# Designing a nanobody against a Hyphomicrobiales outer membrane lipoprotein

The target is an outer membrane lipoprotein from Hyphomicrobiales.

Target sequence: MASSPFDGQWIGTDGVAVSTLRNGTFESRSVQTGEQLTSGTYGVRDQSTIDLDFYSIKSQKRTTAACLLVSRNQMNCTLASGTRFVLNRRQA

Starting nanobody, numbered sequentially like the target: EVQLVESGGGLVQAGGFLRLSCELRGSTFSTNVTAWFRQAPGKEREFVAGMALNPFYAEFVKGRFTISRDNAKSTVYLQMSSLKPEDTAIYFCARSDGGFNLDDEDEYDYWGRGTQVTVSS

Folding the sequences together gives this model.
């Protein structure tokens, strides 16, 4: 099965969560404990851009983000709040 | 139960320095996120800085504050420099056992009582 360039495991620069993108699903888990932190989806906007739509399990809040694939191994993301974060592809 | 104890607040003149401490009591220190939030009178509580595997900062900090950790003392420090009157606030230490939006106060599980920082002009 051909994988989307967005699919895979991604880790933020703060090192707290690993996010898994797979076939339109988005899930994040704690790097340290494996505990699930978010659940949601992603939709492809174009060849380099996705929209995340997810729910924080802890805070019970739904939020969205837009992520731009700026290289094979990096996405630059902005939450609906305006907060920016970077996801780096986890090396297997 | 987990307790967070802040110290180091006080009155300081503009341009001055303070070092805040947040001591974790009653739990394992090593792997959780510890952050500082602040609340000025009449304003909502806002994120200042956090320490996970790496430090991360609110944009308004812009190099004036540095967060650090001493695992042997179970303590996180906020070194504040170039203080301005708008930095006047109660500073709260908070801890999360895990979260994604770590600039959101609702992602934090434990809170200290706060320490007052007052910056005079």
């Amino acid at each position: 099965m051909a994988s989307s360039p967005f699919d895979g495991q991604w880790i933020g620069t703060d090192g707290v969560a690993v996010s898994t993108l797979r076939n339109g699903t988005f899930e994040s888990r704690s790097v340290q404990t494996g505990e699930q932190l978010t659940s949601g989806t992603y939709g492809v906007r174009d060849q380099s851009t996705i929209d995340l739509d997810f729910y924080s399990i802890k805070s019970q809040k739904r939020t969205t983000a837009a992520c731009l694939l700026v290289s094979r191994n990096q996405m630059n993301c902005t939450l609906a709040s305006g907060t920016r974060f970077v996801l780096n592809r986890r090396q297997a | 139960e987990v307790q967070l104890v802040e110290s180091g607040g006080g009155l300081v003149q503009a341009g001055g320095f303070l070092r805040l401490s947040c001591e974790l009591r009653g739990s394992t220190f090593s792997t959780n996120v510890t952050a500082w939030f602040r609340q000025a009178p009449g304003k909502e509580r806002e994120f200042v800085a956090g320490m996970a595997l790496n430090p991360f900062y609110a944009e308004f900090v812009k190099g004036r504050f540095t967060i650090s950790r001493d695992n042997a003392k179970s303590t996180v420090y906020l070194q504040m420099s170039s203080l301005k009157p708008e930095d006047t606030a109660i500073y709260f230490c908070a801890r999360s056992d895990g979260g994604f939006n770590l600039d959101d106060e609702d992602e934090y599980d434990y809170w200290g009582r706060g320490t007052q920082v007052t910056v005079s002009s």

All structures and binding effects here are computed, and none has been tested experimentally.

## Design 1

Q: Binder Phe56 rests on target Asp14, and binder Phe100 sits among target Ala17, Phe26, Ser28, Thr38, Phe54 and Phe85. What does F56L + F100I do?

A: It ranks far worse, with no reliable binding pose. Smaller aliphatic side chains may fit poorly, though either substitution could be responsible.

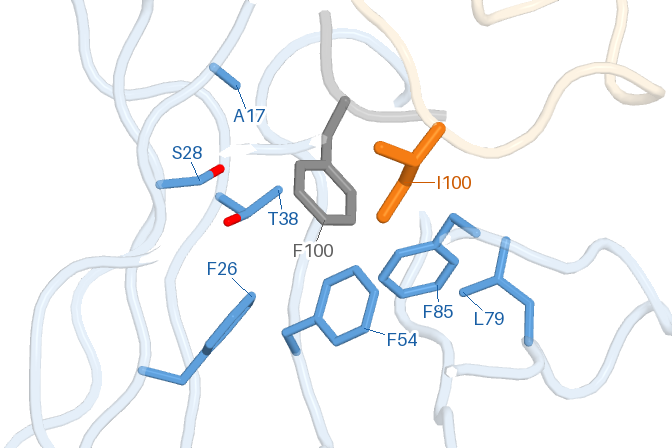
F100I near target Phe26, Phe54 and Phe85, with the old side chain gray, the new orange and target residues blue. These views use one predicted model apiece and draw its polar contacts as dashes; only those that persist from model to model count as bonds in the text.

## Design 2

Q: Binder Leu53 shares a backbone hydrogen bond with target Asp14. Binder Asp104 pairs with target Lys61, and binder Glu107 hydrogen-bonds to target Ser56, Lys58 and Ser59. How does L53N + D104S + E107M fare?

A: Much worse than the parent, and its placement is uncertain. Removing two carboxylates beside the target's lysines is a plausible cause.

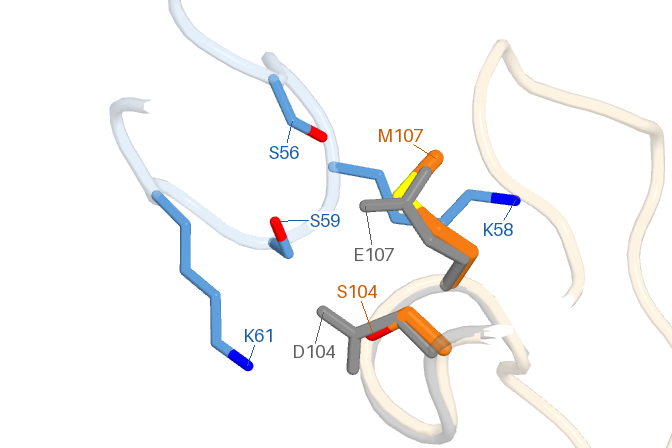
E107M and D104S, laid onto the parent's pose, by target Ser56, Lys58, Ser59 and Lys61.

## Design 3

Q: In CDR3, Gly98 hydrogen-bonds through its backbone to target Lys58, while Gly99 grazes target Val16, Leu37 and Lys58. What follows from G98L + G99R?

A: The pair is predicted to be very harmful, leaving no dependable pose. The loop may lack room for such bulk.

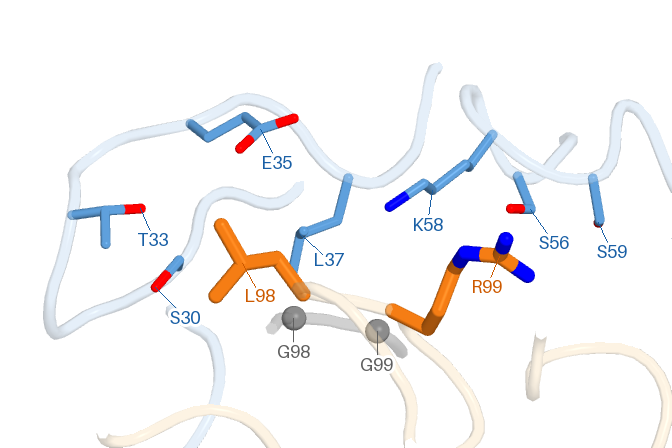
G99R and G98L near target Glu35, Leu37 and Lys58.

## Design 4

Q: Binder Ser96 hydrogen-bonds to target Lys58, binder Asn101 brushes target Phe54, Thr63 and Leu79, and binder Asp106 pairs with target Lys61. What about S96K + N101G + D106S?

A: It ranks far worse and finds no convincing pose. Adding positive charge and removing negative charge probably suits the target's lysines poorly.

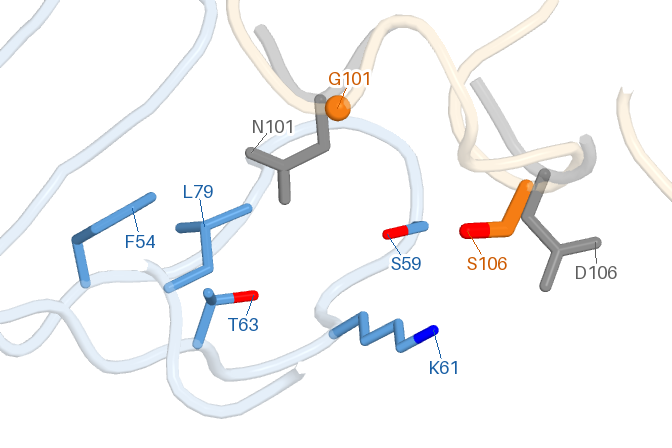
D106S and N101G near target Phe54, Lys61 and Leu79.

## Design 5

Q: Val33 in CDR1 touches target Val16, and binder Asp104 forms a salt bridge with target Lys61. What is the effect of V33I + D104T?

A: It is predicted to be harmless but no better, so the parent stays. Ile33 keeps the Val16 contact, while Thr104 makes no lasting contact. The salt bridge may be dispensable, unless Ile33 offsets its loss.

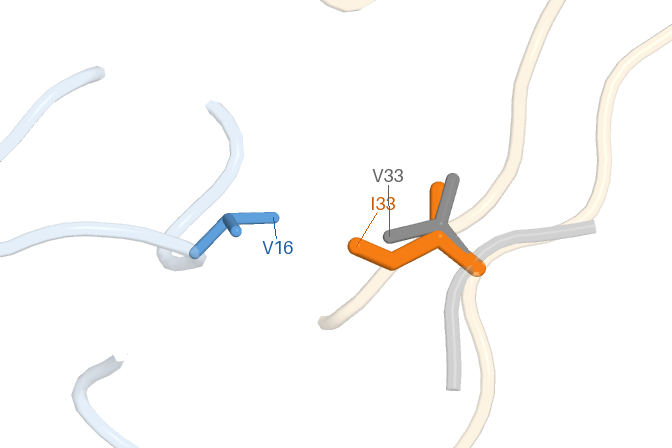
V33I beside target Val16.

## Design 6

Q: Binder Gly99 lies lightly against target Val16, Leu37 and Lys58. How does G99Y rank?

A: Far worse, without a trustworthy pose. This lone substitution suggests that the position needs glycine's small size or backbone freedom.

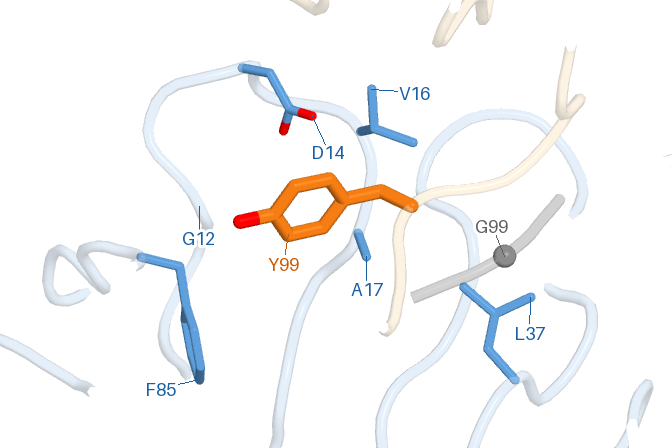
G99Y near target Val16, Ala17 and Leu37.

## Design 7

Q: Binder Gly99 skims the target, and Phe100 beside it occupies the pocket lined by target Phe26, Phe54 and Phe85. What does G99A + F100D do?

A: The design ranks worse, and its pose is unresolved. Burying a carboxylate among aromatic rings is probably costly, and Ala99 may contribute.

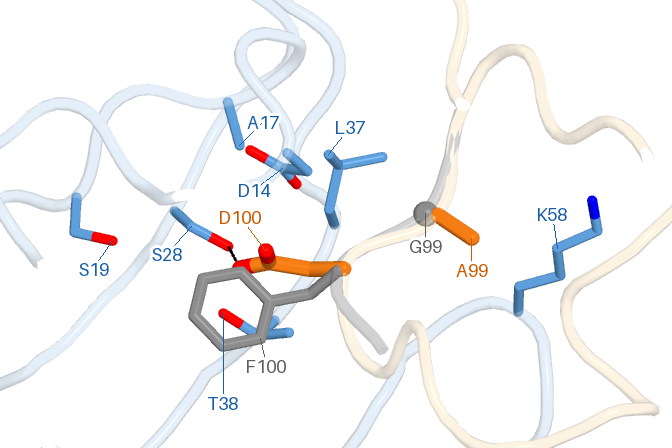
F100D and G99A near target Ala17, Ser28 and Leu37.

## Design 8

Q: Ala52 in CDR2 grazes target Asp14 and Val16, binder Phe100 fills the pocket, and binder Asn101 brushes target Phe54. How does A52K + F100L + N101M compare?

A: It is predicted to destabilize the complex greatly, and no reliable pose emerges. Leucine may underfill the pocket, or lysine may crowd CDR2.

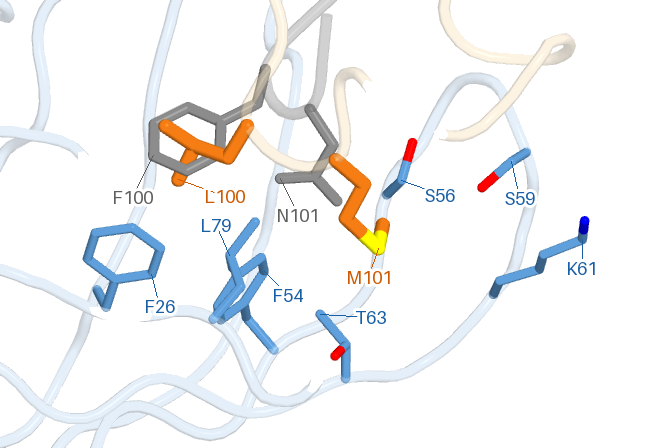
F100L and N101M near target Phe26, Phe54 and Leu79.

## Design 9

Q: Binder Ser96 hydrogen-bonds to target Lys58, and binder Asn101 only skims target Phe54, Thr63 and Leu79. What comes of S96L + N101L?

A: The design ranks better and becomes the parent. Leu96 gives up the hydrogen bond, but Leu101 nestles against target Phe54, Ser56, Thr63 and Leu79, and binder Glu59 gains a salt bridge with target Arg84. Covering the largely nonpolar patch under Leu101 is the likeliest benefit, though neither substitution is tested alone.

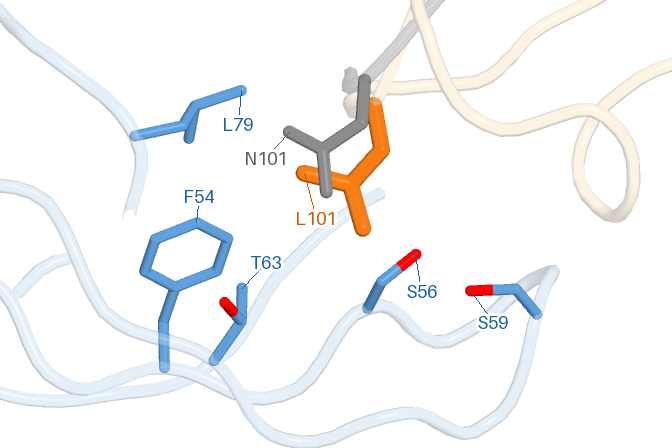
N101L against target Phe54, Ser56, Thr63 and Leu79.

## Design 10

Q: Ser30 in CDR1 lightly touches target Gln32, and binder Leu102 lies on target Asp14 and Val16. What does S30D + L102A do?

A: It ranks far worse. Asp30 still only grazes Gln32, Ala102 loses steady contact, and binder Phe100 parts from target Phe26. Lost nonpolar packing at 102 probably matters most.

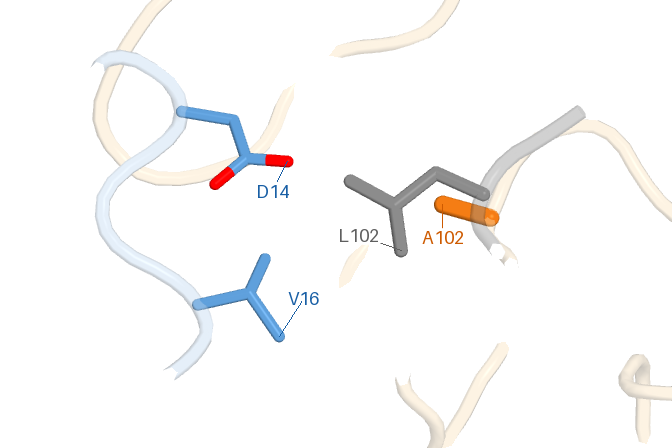
L102A near target Asp14 and Val16.

## Design 11

Q: Binder Asn54 hydrogen-bonds to the backbone of target Thr13, and binder Phe100 sits in the pocket. How does N54Q + F100A fare?

A: The pair is predicted to be harmful. Gln54 loses the hydrogen bond, and Ala100 merely brushes target Leu37 and Thr38. The emptied pocket likely explains much of the decline.

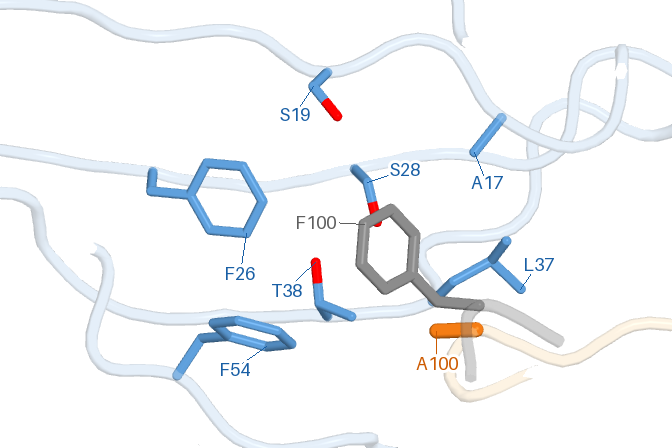
F100A near target Phe26, Leu37, Thr38 and Phe54.

## Design 12

Q: Binder Gly98 makes a backbone hydrogen bond to target Lys58. What is the effect of G98S?

A: It is predicted to be helpful and is carried forward. Ser98 keeps that bond and adds another to target Glu35. The small hydroxyl seems to supply a polar contact without crowding, although backbone bonds involving binder Asp97 and Glu107 are lost.

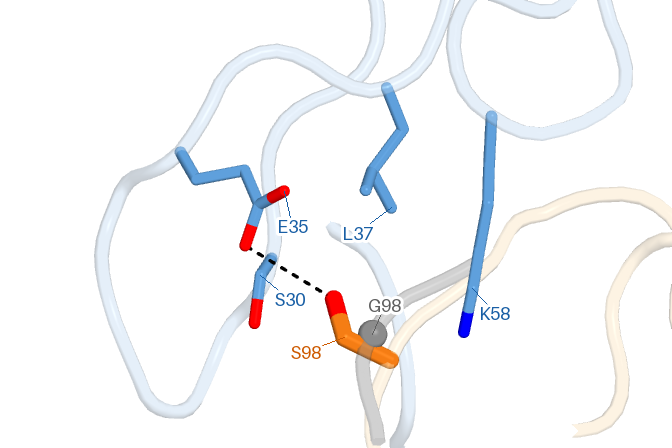
G98S near target Glu35 and Lys58.

## Design 13

Q: Binder Phe100 contacts target Ala17, Ser28, Leu37, Thr38 and the pocket's phenylalanines. What does F100W do?

A: It ranks worse. Trp100 keeps most of the packing and hydrogen-bonds to Ser28, but leaves Ala17. The contacts do not clearly explain the result; the larger ring may fit less comfortably.

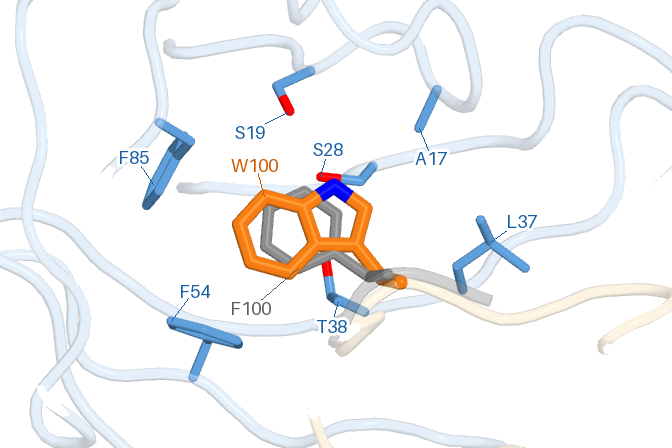
F100W among target Ala17, Ser28, Phe54 and Phe85.

## Design 14

Q: Binder Leu53 lies against target Asp14, binder Leu96 grazes target Lys58, and binder Phe100 fills the pocket. What about L53R + L96W + F100Q?

A: A large destabilization is predicted. Arg53 keeps the backbone bond to Asp14, and Trp96 makes only glancing contacts. Gln100 hydrogen-bonds to target Ser28 but loses the aromatic neighbors, probably the main cost.

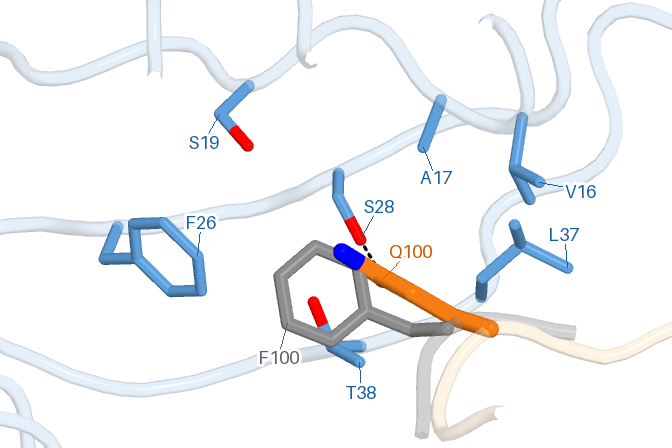
F100Q near target Ala17, Ser28 and Leu37.

## Design 15

Q: Binder Asp103 hydrogen-bonds to target Ser81 and Thr83 and rests on the latter. How does D103G rank?

A: Worse than the parent. Gly103 has no persistent contact, and binder Phe100 loses touch with target Phe26 and Phe85. A side chain here may help hold CDR3 in place.

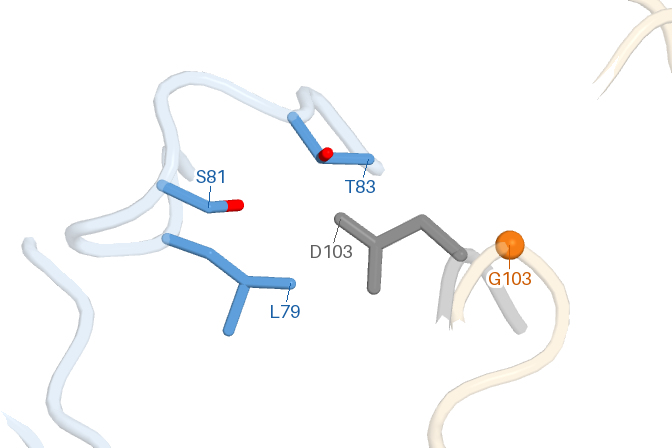
D103G near target Leu79, Ser81 and Thr83.

## Design 16

Q: Binder Gly99 skims target Val16, Leu37 and Lys58, while binder Leu102 covers target Asp14 and Val16. What follows from G99S + L102I?

A: The pair is predicted to be strongly harmful. Ser99 adds only a faint contact with target Ser56, and Ile102 loses Val16. Either replacing the glycine or branching the side chain differently could disturb the fit.

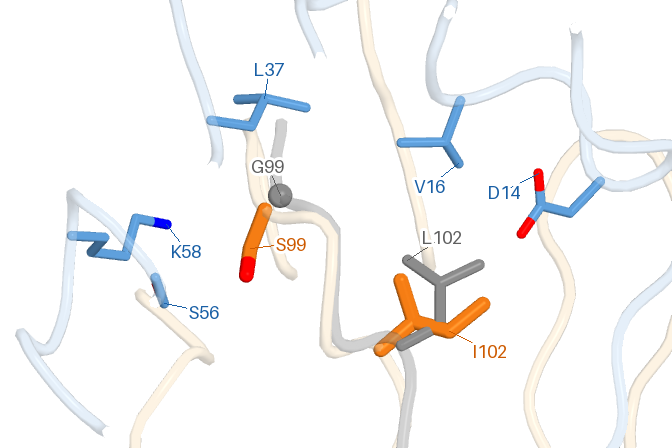
G99S and L102I near target Asp14, Val16 and Leu37.

## Design 17

Q: Binder Val33 now just grazes target Val16, binder Leu53 lies against target Asp14, and binder Asp103 hydrogen-bonds to target Ser81 and Thr83. What does V33I + L53R + D103Q do?

A: It is predicted to stabilize the complex and is kept. Ile33 packs against Val16, Arg53 retains the backbone bond to Asp14 and touches target Gly15, and Gln103 rests on Thr83 without the hydrogen bonds. Binder Asn54 and Phe56 gain contacts with Asp14, while Ser98 loses its hydrogen bonds. A closer fit to the Asp14 loop may explain the gain, but no single substitution can be credited.

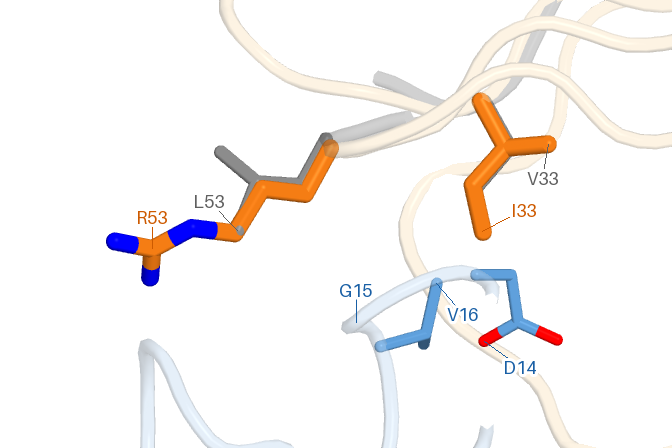
L53R and V33I by target Asp14, Gly15 and Val16, with the parent laid onto the new pose.

## What the target wants from a binder

Design 17 is the best overall. It carries V33I + L53R + S96L + G98S + N101L + D103Q and ranks far better than the start, with a confidently modeled interface.

Final sequence: EVQLVESGGGLVQAGGFLRLSCELRGSTFSTNITAWFRQAPGKEREFVAGMARNPFYAEFVKGRFTISRDNAKSTVYLQMSSLKPEDTAIYFCARLDSGFLLQDEDEYDYWGRGTQVTVSS

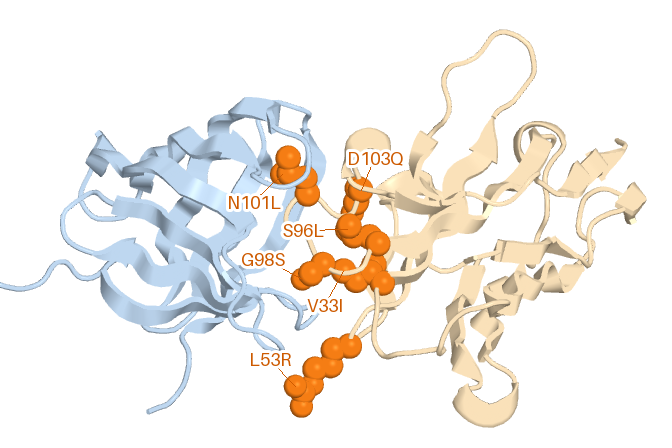
The final complex, with the target pale blue, the binder pale orange and substituted side chains as orange spheres.

The predictions favor a nonpolar CDR3 core: Phe100 in the pocket by target Phe26 and Phe54, Leu101 over target Phe54 and Leu79, and Leu102 on target Val16. Before this core, they favor glycine at 99 and a small residue such as serine at 98. After it, position 103 appears to need a side chain reaching target Thr83, though not necessarily an acid.

Around the core, the favored design sets binder Asp106, Glu107 and Asp109 against target Lys58, Lys61 and nearby serines, while Asp104 seems more negotiable. Binder Arg53, Asn54 and Phe56 hold the target's Asp14 loop, with Ile33 on target Val16.

The predictions argue against replacing Gly99 or Phe100, even with another aromatic at 100, and against stripping position 103 to glycine. Altering Leu102 and removing acids near the target's lysines also look risky, though that evidence comes only from combined substitutions.